The target was the HTH-type transcriptional repressor NsrR from Wohlfahrtiimonas: MQLTQQTDYAFKTMIYVASYPDRLVNISEIANYYTISRSHLTKVIAKLNKQGYLTSIRGNQGGLKLGQNPLNINLGQLVRDFEDFPLIECFSSTNQCQVTPQCRIKRIMQDALKSFLQVLDGYCLADIISNPALIGLVRGE

The starting binder was an antibody Fv: VH: QVQLQESGPGLVKPSQTLSLTCSFSGFGFLISFHDFGWIRQPSGKGLEWLAYIDYRGSTSYNPSLKSRLTISKDTSKNQVSLKITSVTAADTAVYFCARQLGYLAAYWGQGTLVTVSS VL: DIQMTQSTSSLSASVGDRVTITCRASQRIDGHVAWYQQKPGKAVKLLIYYTTYKVSGVPSRFSGSGSGTDYTLTISSLQQEDFATYFCQQYYTEKWTFGQGTKLEIK

Computed backbone of the complex, before any changes:
Amino acid sequence: MQLTQQTDYAFKTMIYVASYPDRLVNISEIANYYTISRSHLTKVIAKLNKQGYLTSIRGNQGGLKLGQNPLNINLGQLVRDFEDFPLIECFSSTNQCQVTPQCRIKRIMQDALKSFLQVLDGYCLADIISNPALIGLVRGE
Amino acid sequence: QVQLQESGPGLVKPSQTLSLTCSFSGFGFLISFHDFGWIRQPSGKGLEWLAYIDYRGSTSYNPSLKSRLTISKDTSKNQVSLKITSVTAADTAVYFCARQLGYLAAYWGQGTLVTVSS
Amino acid sequence: DIQMTQSTSSLSASVGDRVTITCRASQRIDGHVAWYQQKPGKAVKLLIYYTTYKVSGVPSRFSGSGSGTDYTLTISSLQQEDFATYFCQQYYTEKWTFGQGTKLEIK
Repeated sequence: MQLTQQTDYAFKTMIYVASYPDRLVNISEIANYYTISRSHLTKVIAKLNKQGYLTSIRGNQGGLKLGQNPLNINLGQLVRDFEDFPLIECFSSTNQCQVTPQCRIKRIMQDALKSFLQVLDGYCLADIISNPALIGLVRGE
Repeated sequence: QVQLQESGPGLVKPSQTLSLTCSFSGFGFLISFHDFGWIRQPSGKGLEWLAYIDYRGSTSYNPSLKSRLTISKDTSKNQVSLKITSVTAADTAVYFCARQLGYLAAYWGQGTLVTVSS
Repeated sequence: DIQMTQSTSSLSASVGDRVTITCRASQRIDGHVAWYQQKPGKAVKLLIYYTTYKVSGVPSRFSGSGSGTDYTLTISSLQQEDFATYFCQQYYTEKWTFGQGTKLEIK
């Protein structure tokens, strides 16, 4: 199972912005730090803004800051906002498996997905950024 | 929001083992993936960290007490425990458990008083 | 080990006063400081972490600042419920330590 590039960029963006509580962050510094496309990052930031994870401040002195406290940014919810999880045929609208009505595979896979998300639900962004070694790497310190 | 509650014996005799538990509640909370610590406060004194257990089960102890301390997690009961062997009057304190975010003590219990007296 | 020093053990103030509580680390902690409020018979509350991040539900009159080794907690207009003991903590290393505490008392 692999999370999408959008989800990966969302985590990276949130970690970077959270490392600078004292100033606004511009999109170019995030793109440069992670060596990722500014255009892809712009799309991810727009979605993070829409979901309330970031706030954009307009103007020459503008930039990005967190829209929520890191303690309140749930990792499970962030992943749910960015992922659909089409694990097997039975999850799709085009399912043609003849045994689906009586098949436990769909339920077993639903339980596995629930367990995956339940682990993430126990963590917040503050769990990540309360590591001084991580903050030191992001800030070049 | 996670709620923490310490439970302890109240009174312990010198030379015995002090056993403390911390119970956690909250929808979807799994203690096996989190870090926890124990802190104590003797009457009229400051806070002293005692023990830390990370999400992998790795432990760390205050060096001045390390030979007497054991921290553990019981995921089936959703509990974290601390044991202190060979207690003396110097171990009389209010004992707190905390949920850690790394080394940050983010959420604390209300504390439980333990008195060591004959 | 990193020592955290709160030079003032007790501070008297009146409702409406601006109060500043200081904390000094024995070495650089790069902003990894937390501030806690303790009242008798109550759970210790985290107020602020990473120098300036205020926990949800903490009143706007509380703020944190500082850098390097010198950090402050400020209460801009003291309220009756703010009389408590305040601790700083470094969480820069795995041997996290607390300041001695500053008791804020009604004048």

The site was largely helical. The light chain covered target A18, S19, P21, L66 and N69 to L71, and reached across to target S130, P132, I135 and E141. The heavy chain met the stretch from target V119 to D127 and shared target L71 with the light chain.

Numbering runs sequentially along each chain rather than by an antibody scheme, and binder residues are marked heavy or light. All structures and binding effects described here were computed, and none was measured. Each step made one or more changes to the incumbent, the best design up to that point.

Step 1 was light Y91F, which removed the hydroxyl from a CDR-L3 tyrosine resting against target S130. Predicted binding was greatly reduced. The variant could not be placed reliably on the target. The hydroxyl apparently mattered, although the original contacts did not show why.

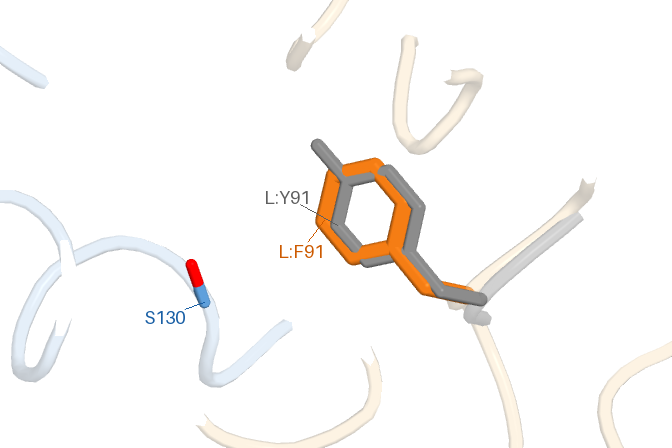
Light Y91F beside target S130, with the old side chain in gray, the new one in orange and the target in blue. Dashes in these pictures mark polar contacts in a single prediction; the text follows the consensus of the predictions, so the two can differ.

Step 2 combined light Y49F and light Y53L. Light Y49, a framework residue, hydrogen-bonded to target N69 and lay along target N69, P70 and L71. Light Y53, in CDR-L2, hydrogen-bonded to the backbone of target A18 and nestled among target A18, P21, L66 and P70. The pair sharply reduced predicted binding and left no trustworthy model of the complex. Neither new side chain could make the old hydrogen bond, a plausible cost at either position.

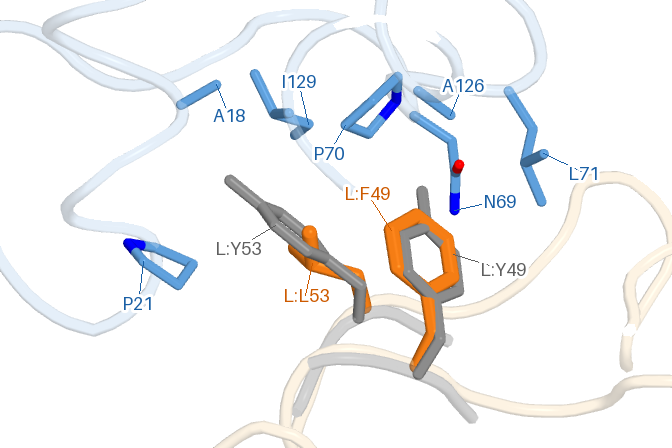
Light Y49F and Y53L with target A18, P21, N69, P70 and L71.

Step 3 introduced light V55M in CDR-L2, where the valine touched target L71. Predicted binding was reduced, and the binding arrangement became uncertain. Methionine is also hydrophobic, so its extra length may have been the difficulty.

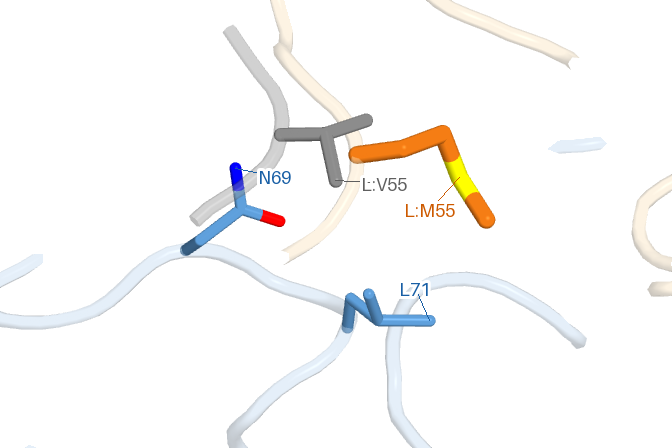
Light V55M near target N69 and L71.

Step 4 paired heavy L101D with light Y53F. The CDR-H3 leucine lay against target L71 and D127, while the tyrosine bonded to the backbone of target A18. A large reduction in predicted binding followed, with no dependable structure. Aspartate would have set a negative charge beside target D127, and phenylalanine lacked the bonding hydroxyl. Either could have been responsible.

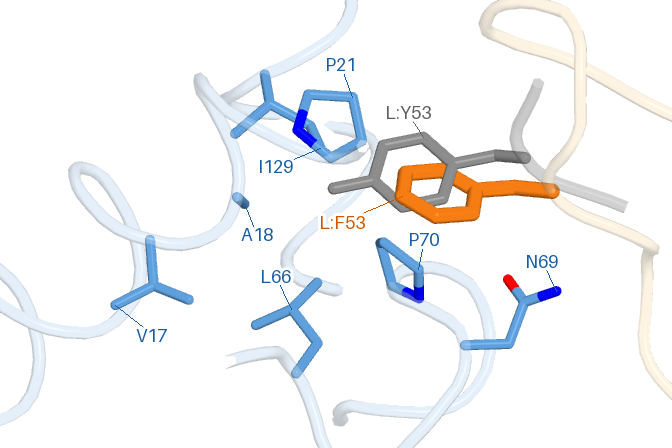
Light Y53F among target A18, P21, L66 and P70.

Step 5 made heavy F33Y and light Y53R. Heavy F33, in CDR-H1, contacted target V119 and Y123 and hydrogen-bonded to the latter through its own backbone. Light Y53 sat by target P21 and P70. Predicted binding was strongly reduced, and no convincing complex emerged. Both changes brought more polar groups to largely nonpolar contacts, which may have been unfavorable, but their effects could not be separated.

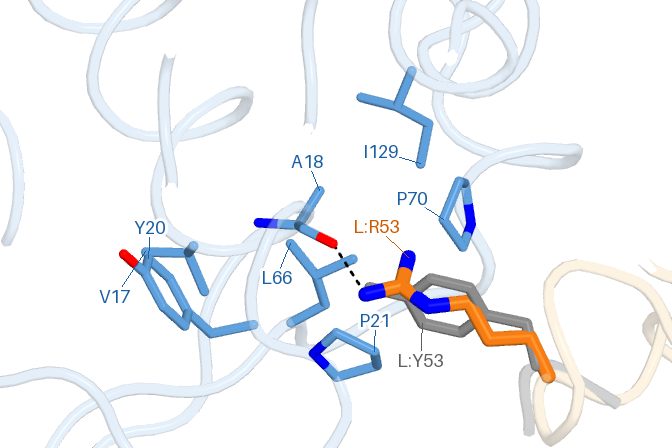
Light Y53R with target A18, P21, L66 and P70.

Step 6 joined heavy Y55D to light Y91R. The heavy tyrosine, in CDR-H2, only grazed target Y123, and the light one leaned on target S130. This greatly reduced predicted binding. The new contacts could not be established, so the cost of exchanging aromatic rings for charges remained only a possible explanation.

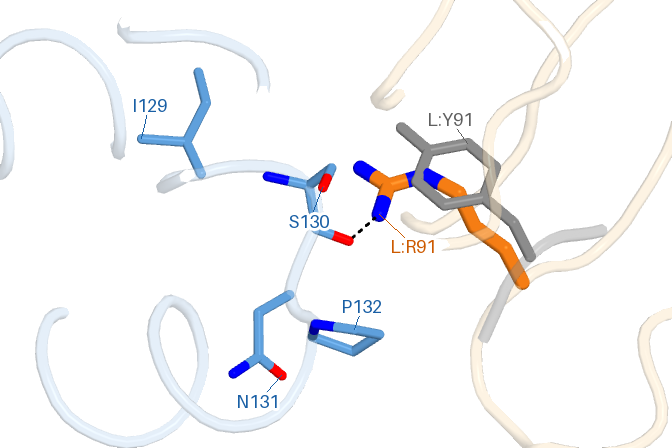
Light Y91R beside target I129, S130, N131 and P132.

Step 7 tested light Y53F with light S56K. The tyrosine bonded to the backbone of target A18, and the serine, also in CDR-L2, made marginal contact with target N72. Predicted binding was much reduced, and the variant had no reliable placement. The missing hydroxyl was a suspect shared with step 4, though a second change accompanied it both times.

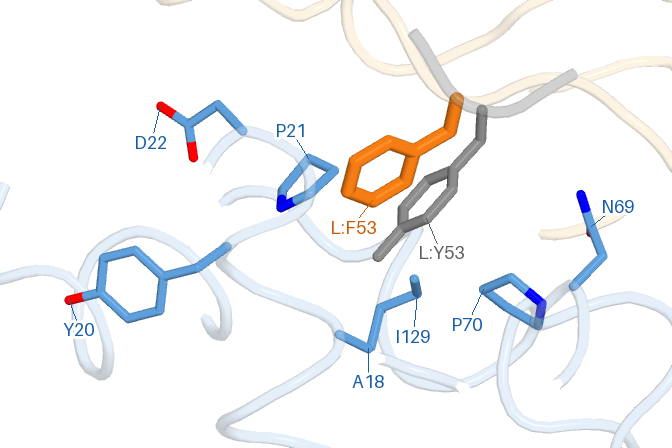
Light Y53F laid onto the earlier design's pose, near target A18, P21, N69 and P70.

Step 8 made light Y53M alone, replacing the ring that lay among target A18, P21, L66 and P70. Predicted binding was greatly reduced, with the bound arrangement unresolved. This time the loss belonged to one position. A flexible hydrophobic chain probably could not replace a flat ring tipped with a hydrogen-bond donor.

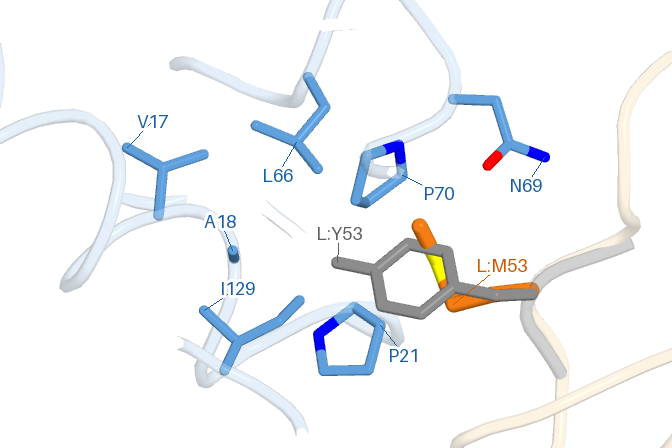
Light Y53M among target A18, P21, L66 and P70.

Step 9 was light D30E in CDR-L1, where the aspartate sat close to another negative charge, target E141. Predicted binding was essentially unchanged, and the starting design remained the incumbent. The glutamate also lay near target E141, so any repulsion presumably persisted.

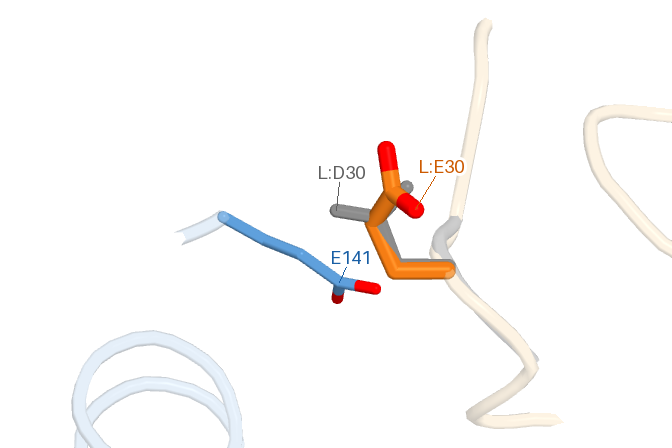
Light D30E and target E141.

Step 10 combined light H32W and light Y50W. The CDR-L1 histidine contacted target P132 and I135, and the CDR-L2 tyrosine contacted target S19 and P21. Together the changes cut predicted binding severely and gave no credible complex. One or both tryptophans may have been too bulky for the space.

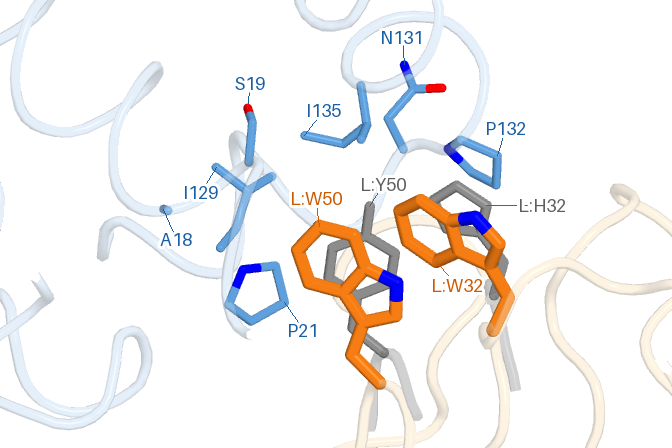
Light H32W and Y50W with target S19, P21, P132 and I135.

Step 11 was light D30Y, again replacing the aspartate near target E141. Predicted binding was improved, and the variant became the incumbent. The tyrosine packed against target E141. Set beside the glutamate result, this suggested a benefit from removing the like charge, adding a ring for packing, or both.

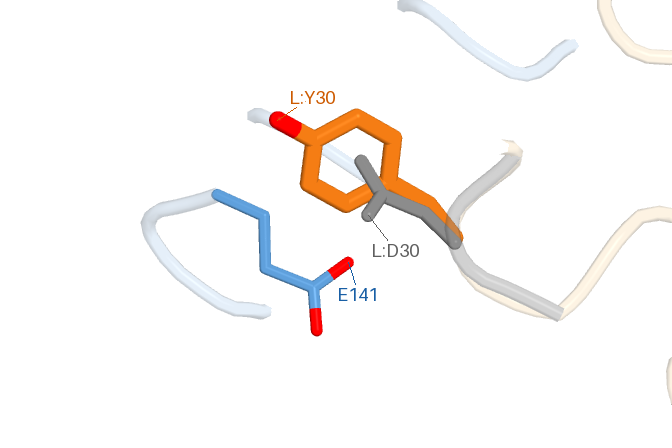
Light D30Y and target E141.

Step 12 made heavy L101P, at a leucine that touched target L71, A126 and D127 in the incumbent. The change improved predicted binding and was carried forward with light Y30. Proline kept the same partners, while light V55 lost its contact with target L71, so the contacts did not explain the gain. Proline may have stiffened CDR-H3 in a suitable shape, without the charge that aspartate had brought in step 4.

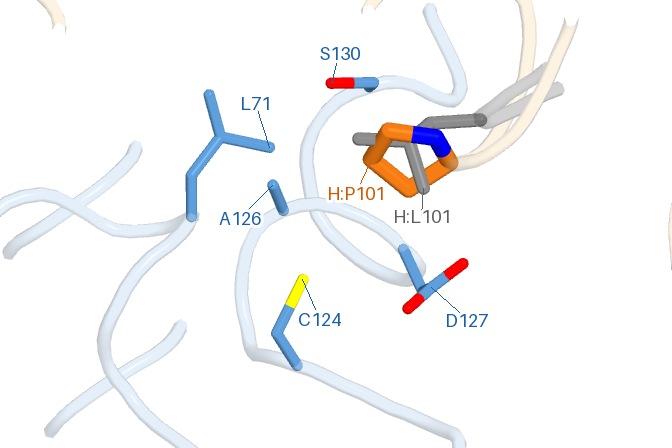
Heavy L101P with target L71, A126 and D127.

Step 13 paired light G31M with light T52L. The CDR-L1 glycine had no consistent target contact, and the CDR-L2 threonine only brushed target P21. Predicted binding was improved, and both changes entered the incumbent. Light M31 now reached target D22, and light L52 lay against target P21 and D22. Added packing at the edge of the site probably helped, although neither change could be credited alone.

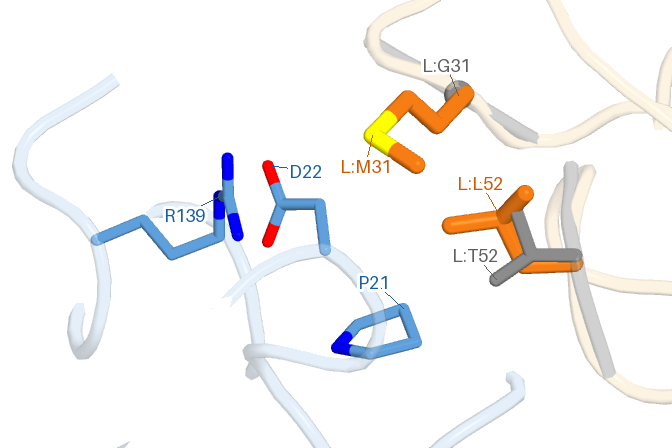
Light G31M and T52L near target P21, D22 and R139.

Step 14 made light M31I and light K54N. The methionine rested on target D22, and the CDR-L2 lysine used its backbone to hydrogen-bond to target N69. Predicted binding was greatly reduced, and neither change was kept. Light I31 contacted target P21 instead, while light N54 retained the backbone bond. Elsewhere, light Y50 lost its hydrogen bond and packing with target S19 and gained contact with target I129, and heavy Y103 lost a backbone-to-backbone bond with target S130. The pair seemed to have shifted the interface well beyond the altered residues.

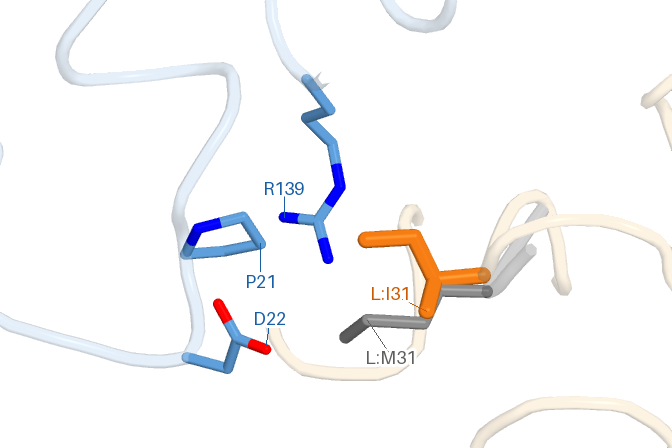
Light M31I near target P21, D22 and R139.

Step 15 was light Y53K, at the tyrosine still bonded to the backbone of target A18 and surrounded by target P21, L66 and P70. The reduction in predicted binding was large, and the incumbent stood. No secure model resulted. Like methionine, lysine lacked the ring and hydroxyl, and its charge probably suited this nonpolar patch poorly.

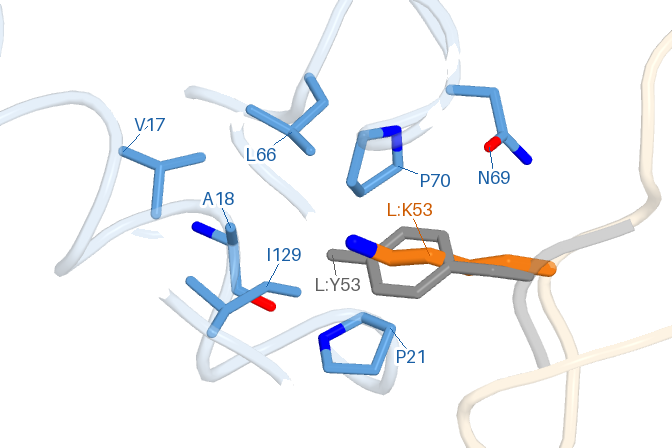
Light Y53K laid onto the earlier design's pose, among target A18, P21, L66 and P70.

Step 16 introduced light H32Y, where the histidine lay against target P132 and I135. Predicted binding was reduced, and the change was dropped. The tyrosine kept those contacts, added packing with target S130, and hydrogen-bonded to the backbones of target I129 and N131. However, light M31 lost target D22, light Y91 lost target S130, and light Y50 lost its bond to the backbone of target S19. The larger ring apparently gained its contacts at its neighbors' expense.

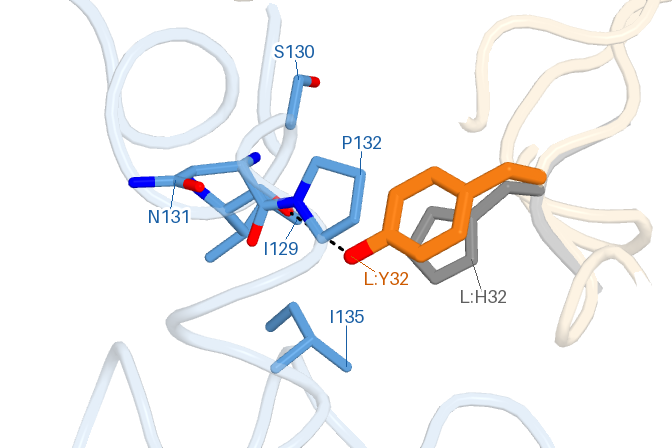
Light H32Y with target I129, S130, N131, P132 and I135.

The best design was the incumbent from step 13, carrying heavy L101P and light D30Y, G31M and T52L. Its predicted binding was greatly improved over the start, and its interface was modelled with confidence.

Its sequence was: VH: QVQLQESGPGLVKPSQTLSLTCSFSGFGFLISFHDFGWIRQPSGKGLEWLAYIDYRGSTSYNPSLKSRLTISKDTSKNQVSLKITSVTAADTAVYFCARQPGYLAAYWGQGTLVTVSS VL: DIQMTQSTSSLSASVGDRVTITCRASQRIYMHVAWYQQKPGKAVKLLIYYTLYKVSGVPSRFSGSGSGTDYTLTISSLQQEDFATYFCQQYYTEKWTFGQGTKLEIK

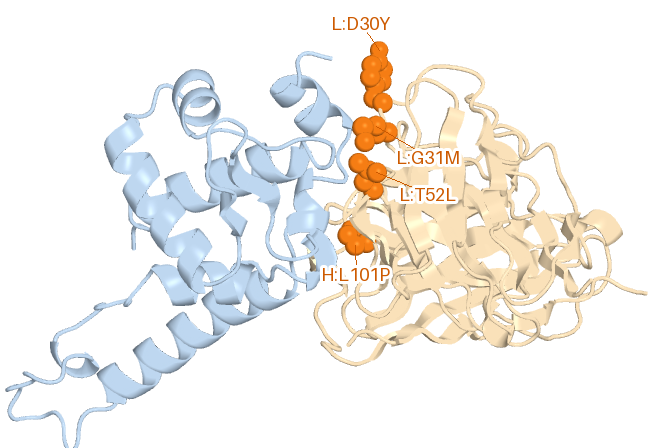
The whole final complex, with the target in pale blue, the binder in pale orange and the side chains that differ from the start as orange spheres.

Against this target, the predictions favored a core of light-chain tyrosines. The clearest cases were light Y53, with its ring among target P21, L66 and P70 and its hydroxyl at the backbone of target A18, and light Y91 against target S130. Light Y49 and Y50 bonded to target N69 and S19, respectively, but were only changed in pairs. In the best model, heavy F33 and H34 covered target V119, G122 and Y123, and heavy R99 formed a salt bridge with target D127, though none was tested alone.

Around that core, the predictions favored an uncharged aromatic at light 30 facing target E141, proline at heavy 101 against target L71, A126 and D127, and methionine and leucine together at light 31 and 52 over target P21 and D22. They argued against replacing light Y53 or Y91, keeping an acid beside target E141, enlarging light H32 or V55, or combining light M31I with K54N. New contacts were worth having in these models chiefly when the existing hydrogen bonds survived.